# Changing a nanobody at its interface with an alpha/beta hydrolase

Target, an alpha/beta hydrolase family protein: MTTFALIHGGGGSGWDFHLLVPELAARGHDAVAPDLPITDPAAGLDSFAETVLDALGDRTDVAVVGHSYGGFTAPLVAAKVRARLLVYLAGMIPAPGEPPGQWWGNTGFASPAGLNDLETYFNDVPPELARECQARGREQASREGGEPWPLPAHPDVPTRVLLCRDDRFFTRDFQRRVARERLGLEPDEIDGSHCVALSRPAELADRLISYL

Starting nanobody (VHH): QVQLVETGGGLVQAGGSLRLSCAASGRTGSIDAIAWFRQAPGTEREFVALIKASGDTKYADSVKGRFVISRDNDKNMAYLQMNSLKSEDTAIYYCGANQPPFYRNYDSERGYDYWGQGTQVTVSS

A model of the two together, with the target as the first chain:
Amino acid sequence: MTTFALIHGGGGSGWDFHLLVPELAARGHDAVAPDLPITDPAAGLDSFAETVLDALGDRTDVAVVGHSYGGFTAPLVAAKVRARLLVYLAGMIPAPGEPPGQWWGNTGFASPAGLNDLETYFNDVPPELARECQARGREQASREGGEPWPLPAHPDVPTRVLLCRDDRFFTRDFQRRVARERLGLEPDEIDGSHCVALSRPAELADRLISYL
Amino acid sequence: QVQLVETGGGLVQAGGSLRLSCAASGRTGSIDAIAWFRQAPGTEREFVALIKASGDTKYADSVKGRFVISRDNDKNMAYLQMNSLKSEDTAIYYCGANQPPFYRNYDSERGYDYWGQGTQVTVSS
Repeated sequence: MTTFALIHGGGGSGWDFHLLVPELAARGHDAVAPDLPITDPAAGLDSFAETVLDALGDRTDVAVVGHSYGGFTAPLVAAKVRARLLVYLAGMIPAPGEPPGQWWGNTGFASPAGLNDLETYFNDVPPELARECQARGREQASREGGEPWPLPAHPDVPTRVLLCRDDRFFTRDFQRRVARERLGLEPDEIDGSHCVALSRPAELADRLISYL
Repeated sequence: QVQLVETGGGLVQAGGSLRLSCAASGRTGSIDAIAWFRQAPGTEREFVALIKASGDTKYADSVKGRFVISRDNDKNMAYLQMNSLKSEDTAIYYCGANQPPFYRNYDSERGYDYWGQGTQVTVSS
């Protein structure tokens, strides 16, 4: 039994994985999906990683999944617990010394023009579920955006990049380029929007387990 | 990574109008929201209006119906049309820009990564 550490994106919470957790459990795998302390102005990536480590407790067979902005936290956790697997799920791939706030410009990210949040992040999510996710959003008040990313290199952990084929926030071509440039990896692909854990939790669970 | 320059401030009589401009340069493709904040002497910066890359807008209650924010992504410009100006609108007006996390408090200056130098608006009675 592997424990999945599920790390939410910017403004999110562990609720973002509430449909994925049962699917992993149905397949015999434990999961933790803590709420990162993003509303605390004193919190940074160190606090985020510590929150995940506390939720993991004494678990030793760990796979770490970083969704979106969770990609800045996931490799820190993976290094510390010596995870068997690190997955960037539509994830932002960090670079040593690069503050997360500079990631957008440094990767050449282009904001989707003319799309609202439902069209951008939730394009395959049932509308009632998408609105609930939006209503649960939390202020990203924490300090990590201005702080140099703290690892000197990507951790030596088996790593997968999993892009969502219909993601309108991080387009397929953008994610492929960043993964190649920063990790030298070809992404795997899954059908779905940026928020695939809400739209296709069973398919996502199957894919994540296939990497073990 | 982004530089912002405000123009269009000045002296205007109560009831008059001004149009502020915010010119963005640098790596502007990453900008999500552009916002106007203002600061009168002895106060903290207060939110005025924002516009997202989507076109969605939000206004402070004190300016609703009088101010209109707009954006020209091709020119990397945002505009604040200020009508029916009152003496309490006197302030330095700052343009801010951010980059997108999933969720931010767009009403707070903490939600913005880049700032202009400000432009003075003075409304005489």

Numbering is sequential along each chain and follows no antibody scheme. All structures and effects here are predictions from a model, and none has been tested experimentally.

The site spans target helices and loops. In the binder's CDR1, R27 hydrogen-bonds to target G105 and N106, while the backbone of G29, S30 and I31 bonds to target S111. In CDR2, K52 forms a salt bridge with target D117, and A53 pairs backbones with target G114. CDR3 sets Q99 against target W104, P100 among target W104, F109 and F169, and F102 and Y103 by target G10 and G11. Binder R110 forms a salt bridge with target E139.

Each mutant is made from and compared with the reference, the best design so far.

## CDR1 and the flanks of CDR3

With S30→A and N98→S, the mutant ranks better. Binder A30 keeps the bond to target S111, which uses the backbone and needs no hydroxyl. Position 98 has no lasting target contact in either form, but neighbouring Q99 gains a hydrogen bond to the backbone of target G101. A small adjustment of CDR3 may be responsible, though neither change is isolated. Both enter the reference.

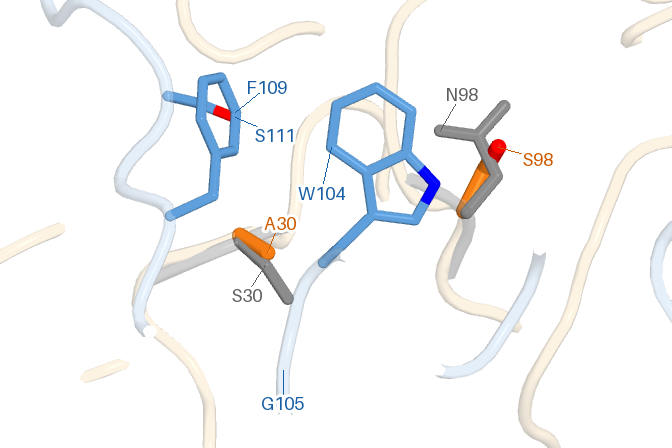
S30→A and N98→S are shown with target W104, G105, F109 and S111, with old side chains gray, new ones orange and target residues blue. In every panel, a dashed line is a polar contact in that particular model; the text follows the consensus of the predictions, so the two can differ.

D32→P with R110→T gives far lower predicted affinity. Binder D32 only grazes target S111, whereas R110 pairs with target E139, a salt bridge that short, neutral threonine cannot make. Proline could also distort CDR1. The mutant cannot be placed reliably on the target, so both explanations are inferences, and the reference stands.

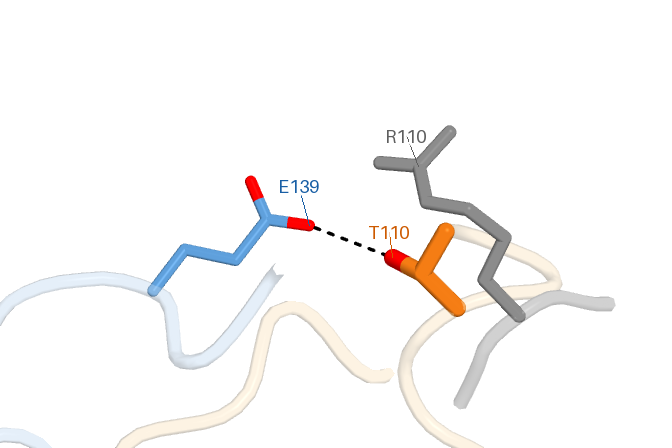
R110→T is shown with target E139.

For Q99→L and Y103→G, the predicted effect is positive. Leucine gives up the hydrogen bond to target G101 but stays against target W104, a suitable partner for a nonpolar side chain. At binder position 103, the tyrosine that lies on target G11 and G137 gives way to a backbone-to-backbone hydrogen bond with target Q140. Removing the ring plausibly lets the main chain approach. Both changes are carried forward.

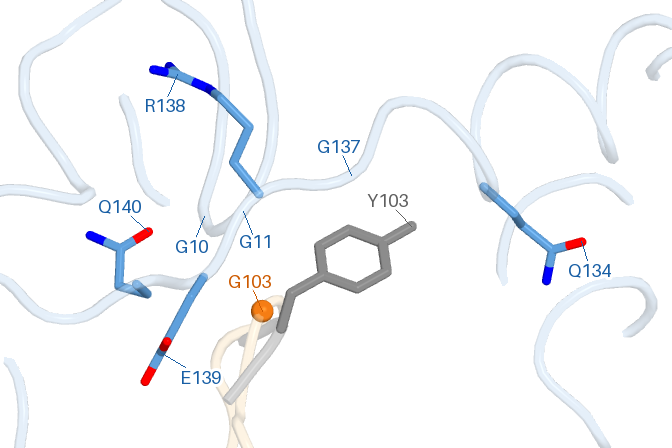
Y103→G is shown with target residues including G11, G137 and Q140.

## The aromatic patch at target W104 and F109

The mutant carrying A30→S and P100→I ranks far worse and is set aside. No dependable pose emerges. In the reference, A30 touches target W104, and P100 nestles against target W104, F109 and F169. Because the starting design accommodates S30, suspicion falls on I100: isoleucine is hydrophobic too, but lacks the ring that restrains the backbone.

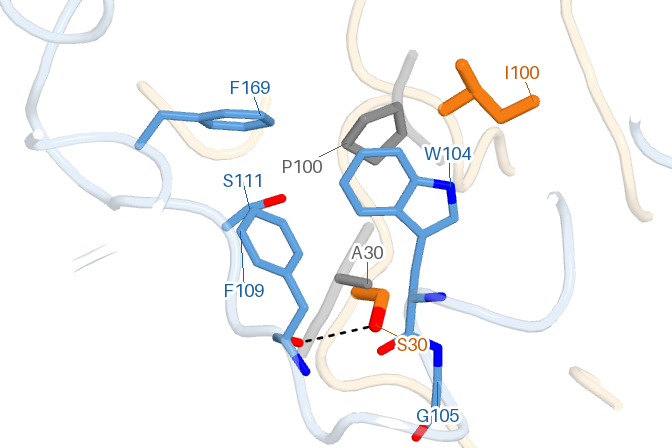
A30→S and P100→I are shown with target W104, G105, F109, S111 and F169.

Combining A30→G with L99→F decreases predicted affinity sharply. Binder G30 loses contact with target W104, though it keeps its bond to S111 and adds a backbone bond to F109. Binder F99 still meets target W104, and binder I31 gains a bond to target S111. These contacts do not explain so large a drop; a looser CDR1 or an awkwardly fitting ring might. Neither change is kept.

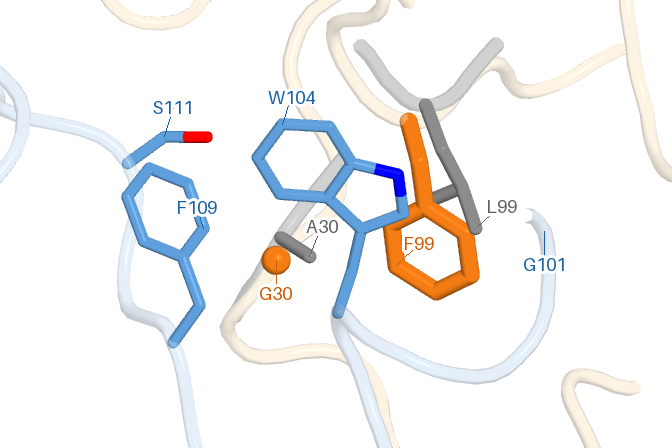
A30→G and L99→F are shown with target G101, W104, F109 and S111.

P100→L and F102→T together have a strongly negative predicted effect. The mutant has no trustworthy placement and is dropped. It replaces both the proline in the aromatic patch and the ring resting on target G10, so it may lose loop shape and nonpolar surface at once.

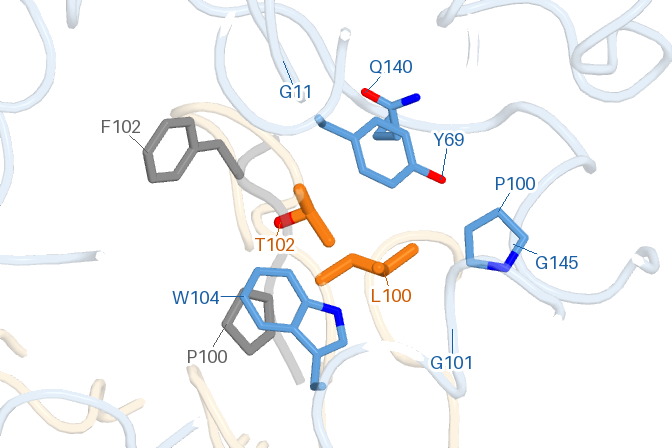
Binder F102→T and P100→L are shown with target residues including G11, Y69, W104 and Q140.

With G29→T and P100→D, predicted affinity is far lower, and the reference is unchanged. Again the pose is unresolved. Aspartate would bring a charge among the target's aromatic rings, where shedding water is costly. Branched threonine might also disturb the backbone pairing of binder G29 with target S111.

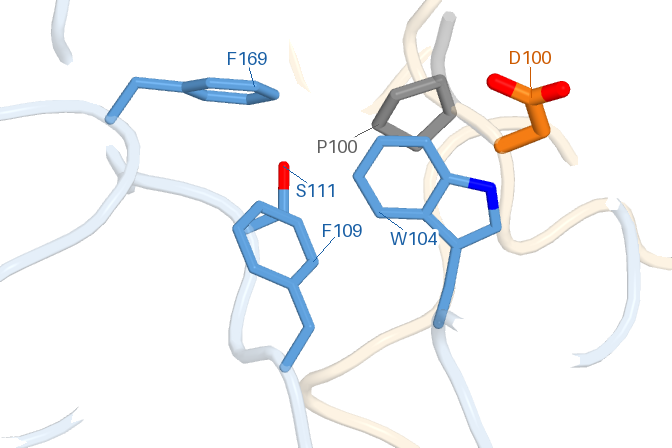
P100→D is shown with target W104, F109, S111 and F169.

When A30→F is paired with P101→I, predicted affinity increases. Binder F30 extends beyond target W104 to G105 and F109 while keeping its backbone bond to S111. Binder I101 reaches target W104 and Q140, where proline has no steady partner. Nearby, binder L99 now touches target G101, binder I31 bonds to target S111, and binder F102 pairs backbones with target G11. Fuller nonpolar cover of the tryptophan is a plausible reason, though the credit cannot be divided. Both changes join the reference.

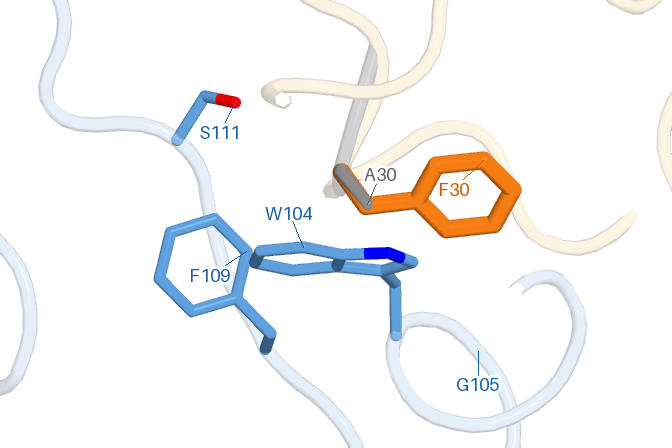
A30→F is shown with target W104, G105, F109 and S111.

F30→S with A53→M ranks about the same. Serine retains target W104 and S111 but loses G105 and F109. Methionine adds contact with target S111 and A113 and preserves the backbone bond to G114. Either the gain offsets the loss or neither side chain matters much. The reference stays.

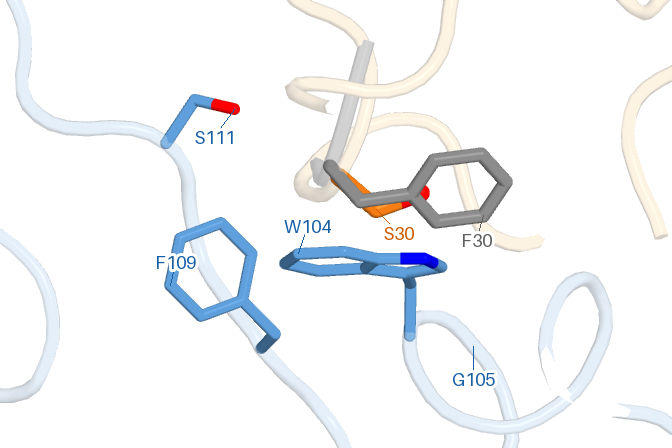
F30→S is shown with target W104, G105, F109 and S111.

## The CDR3 tip and its neighbours

For P100→D and G103→A, the predicted effect is strongly negative. No reliable complex is obtained, and the pair is discarded. Aspartate is again a poor chemical match for the aromatic patch, and alanine might hinder the backbone approach to target Q140, although its own cost is unknown.

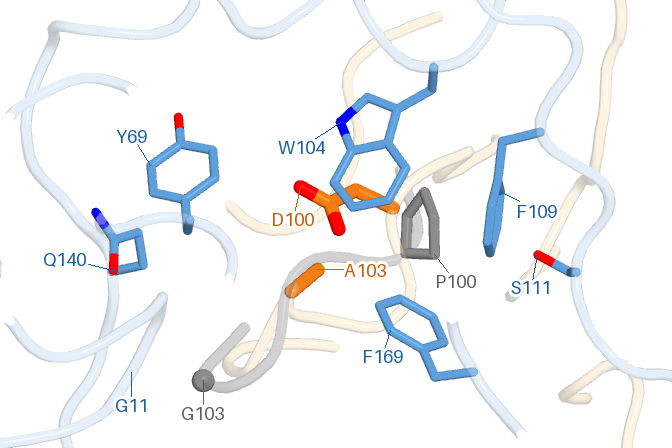
P100→D and G103→A, laid onto the earlier design's pose, are shown with target residues including W104, F109, Q140 and F169.

I31→T and P100→W make the mutant rank far worse. Tryptophan still meets target W104, F109 and F169 and also reaches S111, but the pose shifts. Binder positions 30 and 31 lose their bonds to target S111, and binder R27 leaves target G105. The large ring may wedge CDR1 away, though T31 could contribute. Neither is retained.

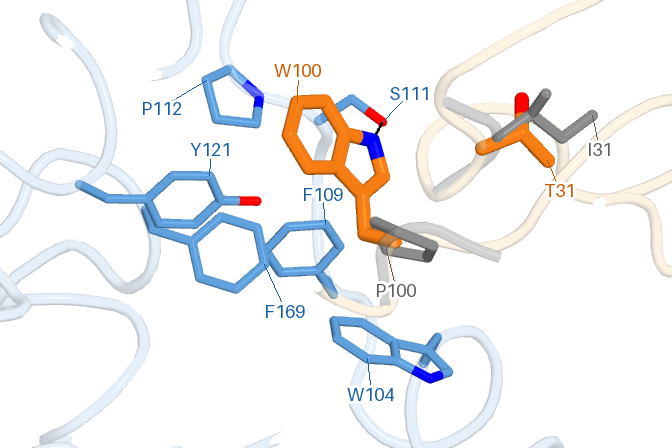
P100→W and I31→T are shown with target residues including W104, F109, S111 and F169.

With R27→L and G103→L, predicted affinity decreases. Binder L27 still touches target G105, but its side chain cannot donate arginine's hydrogen bond. Binder L103 trades the bond to target Q140 for contact with target G11, Q134 and G137. Meanwhile binder I101 leaves target W104, and binder F102 loses target G10 and its bond to G11 while picking up F122. Bulk at 103 appears to unseat the tip, although the cost may be shared with L27. The reference holds.

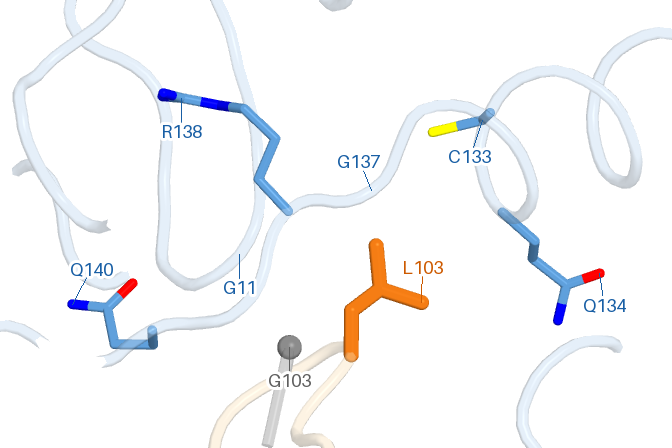
G103→L is shown with target residues including G11, Q134, G137 and Q140.

## Along the target's F109–G114 loop

G29→S together with I101→P has a negative predicted effect. Serine keeps the pairing with target S111, adds a hydrogen bond to the backbone of F109 and touches A110. The restored proline loses target W104 and Q140 and only brushes Y121. Binder F102 moves from target G11 and Y121 to Y69 and W104. This suggests that I101 helps seat the tip, though serine could carry a hidden cost. The pair is not kept.

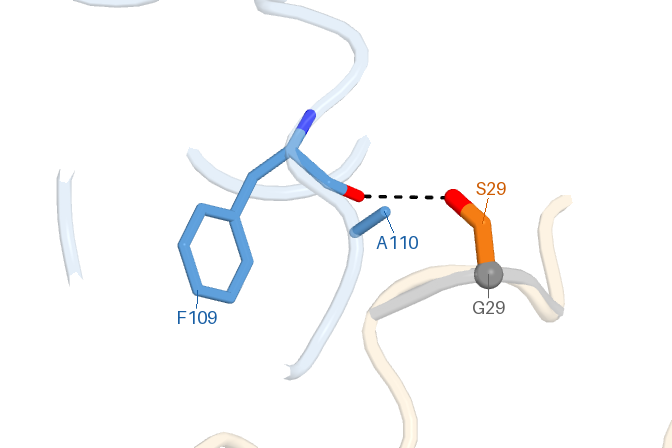
G29→S is shown with target F109 and A110.

After F30→A and A53→L, predicted affinity is essentially unchanged. Alanine keeps only the backbone bond to target S111. Leucine lies against target S111 and A113 but loses the bond to G114. Binder I31 also lets go of target S111, while binder Q1 gains contact and a hydrogen bond with target G105. The F30 ring again seems dispensable, at least with a larger residue at 53. The reference remains.

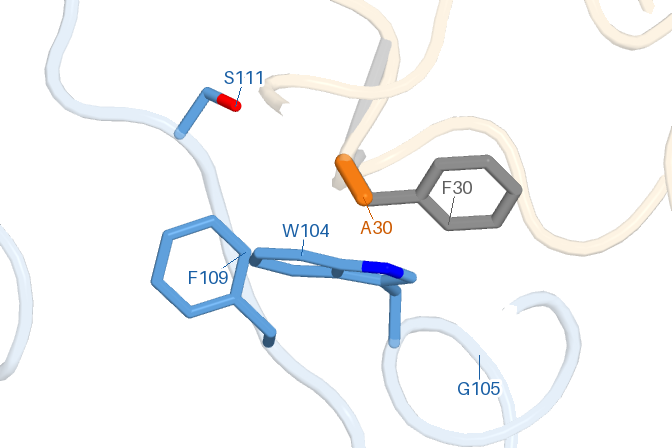
F30→A is shown with target W104, G105, F109 and S111.

The mutant with G29→Y and F102→Y ranks far worse and is dropped. The pose shifts: binder Y29 engages target G145, positions 29 to 31 lose their bonds to target S111, and binder R27 loses its bond to target G105. Binder Y102 sits against target Y121 and F122, away from G10 and G11, while binder I101 reaches target G10. Either bulk at 29 or the added hydroxyl at 102 could drive the rearrangement.

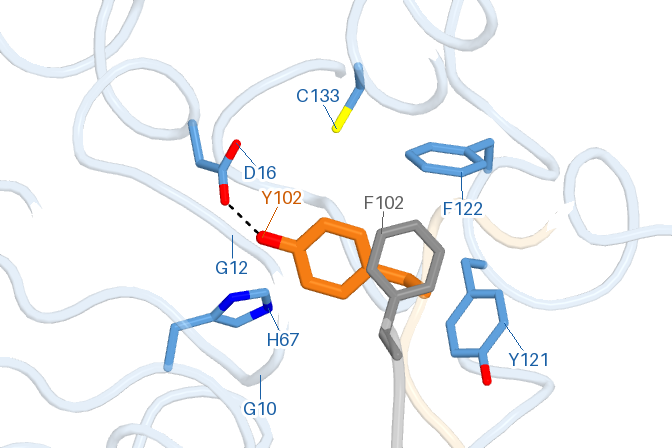
F102→Y is shown with target residues including G10, Y121 and F122.

## The whole interface

The best design carries S30→F, N98→S, Q99→L, P101→I and Y103→G. It ranks far better than the start, and its interface is predicted with confidence.

Final nanobody: QVQLVETGGGLVQAGGSLRLSCAASGRTGFIDAIAWFRQAPGTEREFVALIKASGDTKYADSVKGRFVISRDNDKNMAYLQMNSLKSEDTAIYYCGASLPIFGRNYDSERGYDYWGQGTQVTVSS

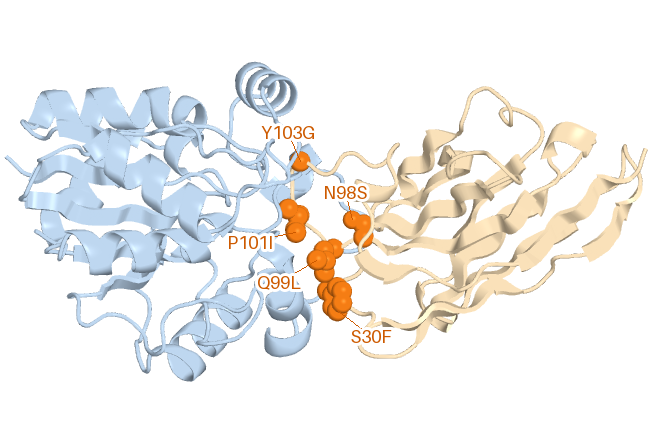
The final complex is shown with the target pale blue, the binder pale orange and side chains that differ from the start as orange spheres.

The predictions favor nonpolar side chains around target W104, supplied by binder L99, P100 and I101. Compact proline looks best suited to position 100: every mutant replacing it ranks far worse, although each also carries another change. Further along, they favor F102 against target G10, G11 and Y121, and glycine at 103, whose backbone reaches target Q140.

In CDR1, the favored designs preserve backbone bonding to target S111, with glycine at 29. Position 30 is more permissive, as phenylalanine ranks about level with serine or alanine accompanied by a larger nonpolar residue at 53. Binder R27, K52 and R110 provide polar links to target G105, D117 and E139, respectively, though their individual worth is untested.

The predictions argue against charge or bulk at 100, large residues at 29 or 103, and combinations that pull CDR1 off target S111. They also counsel caution with G30 plus F99 and with P32 plus T110. New contacts seem most useful when both loops stay seated.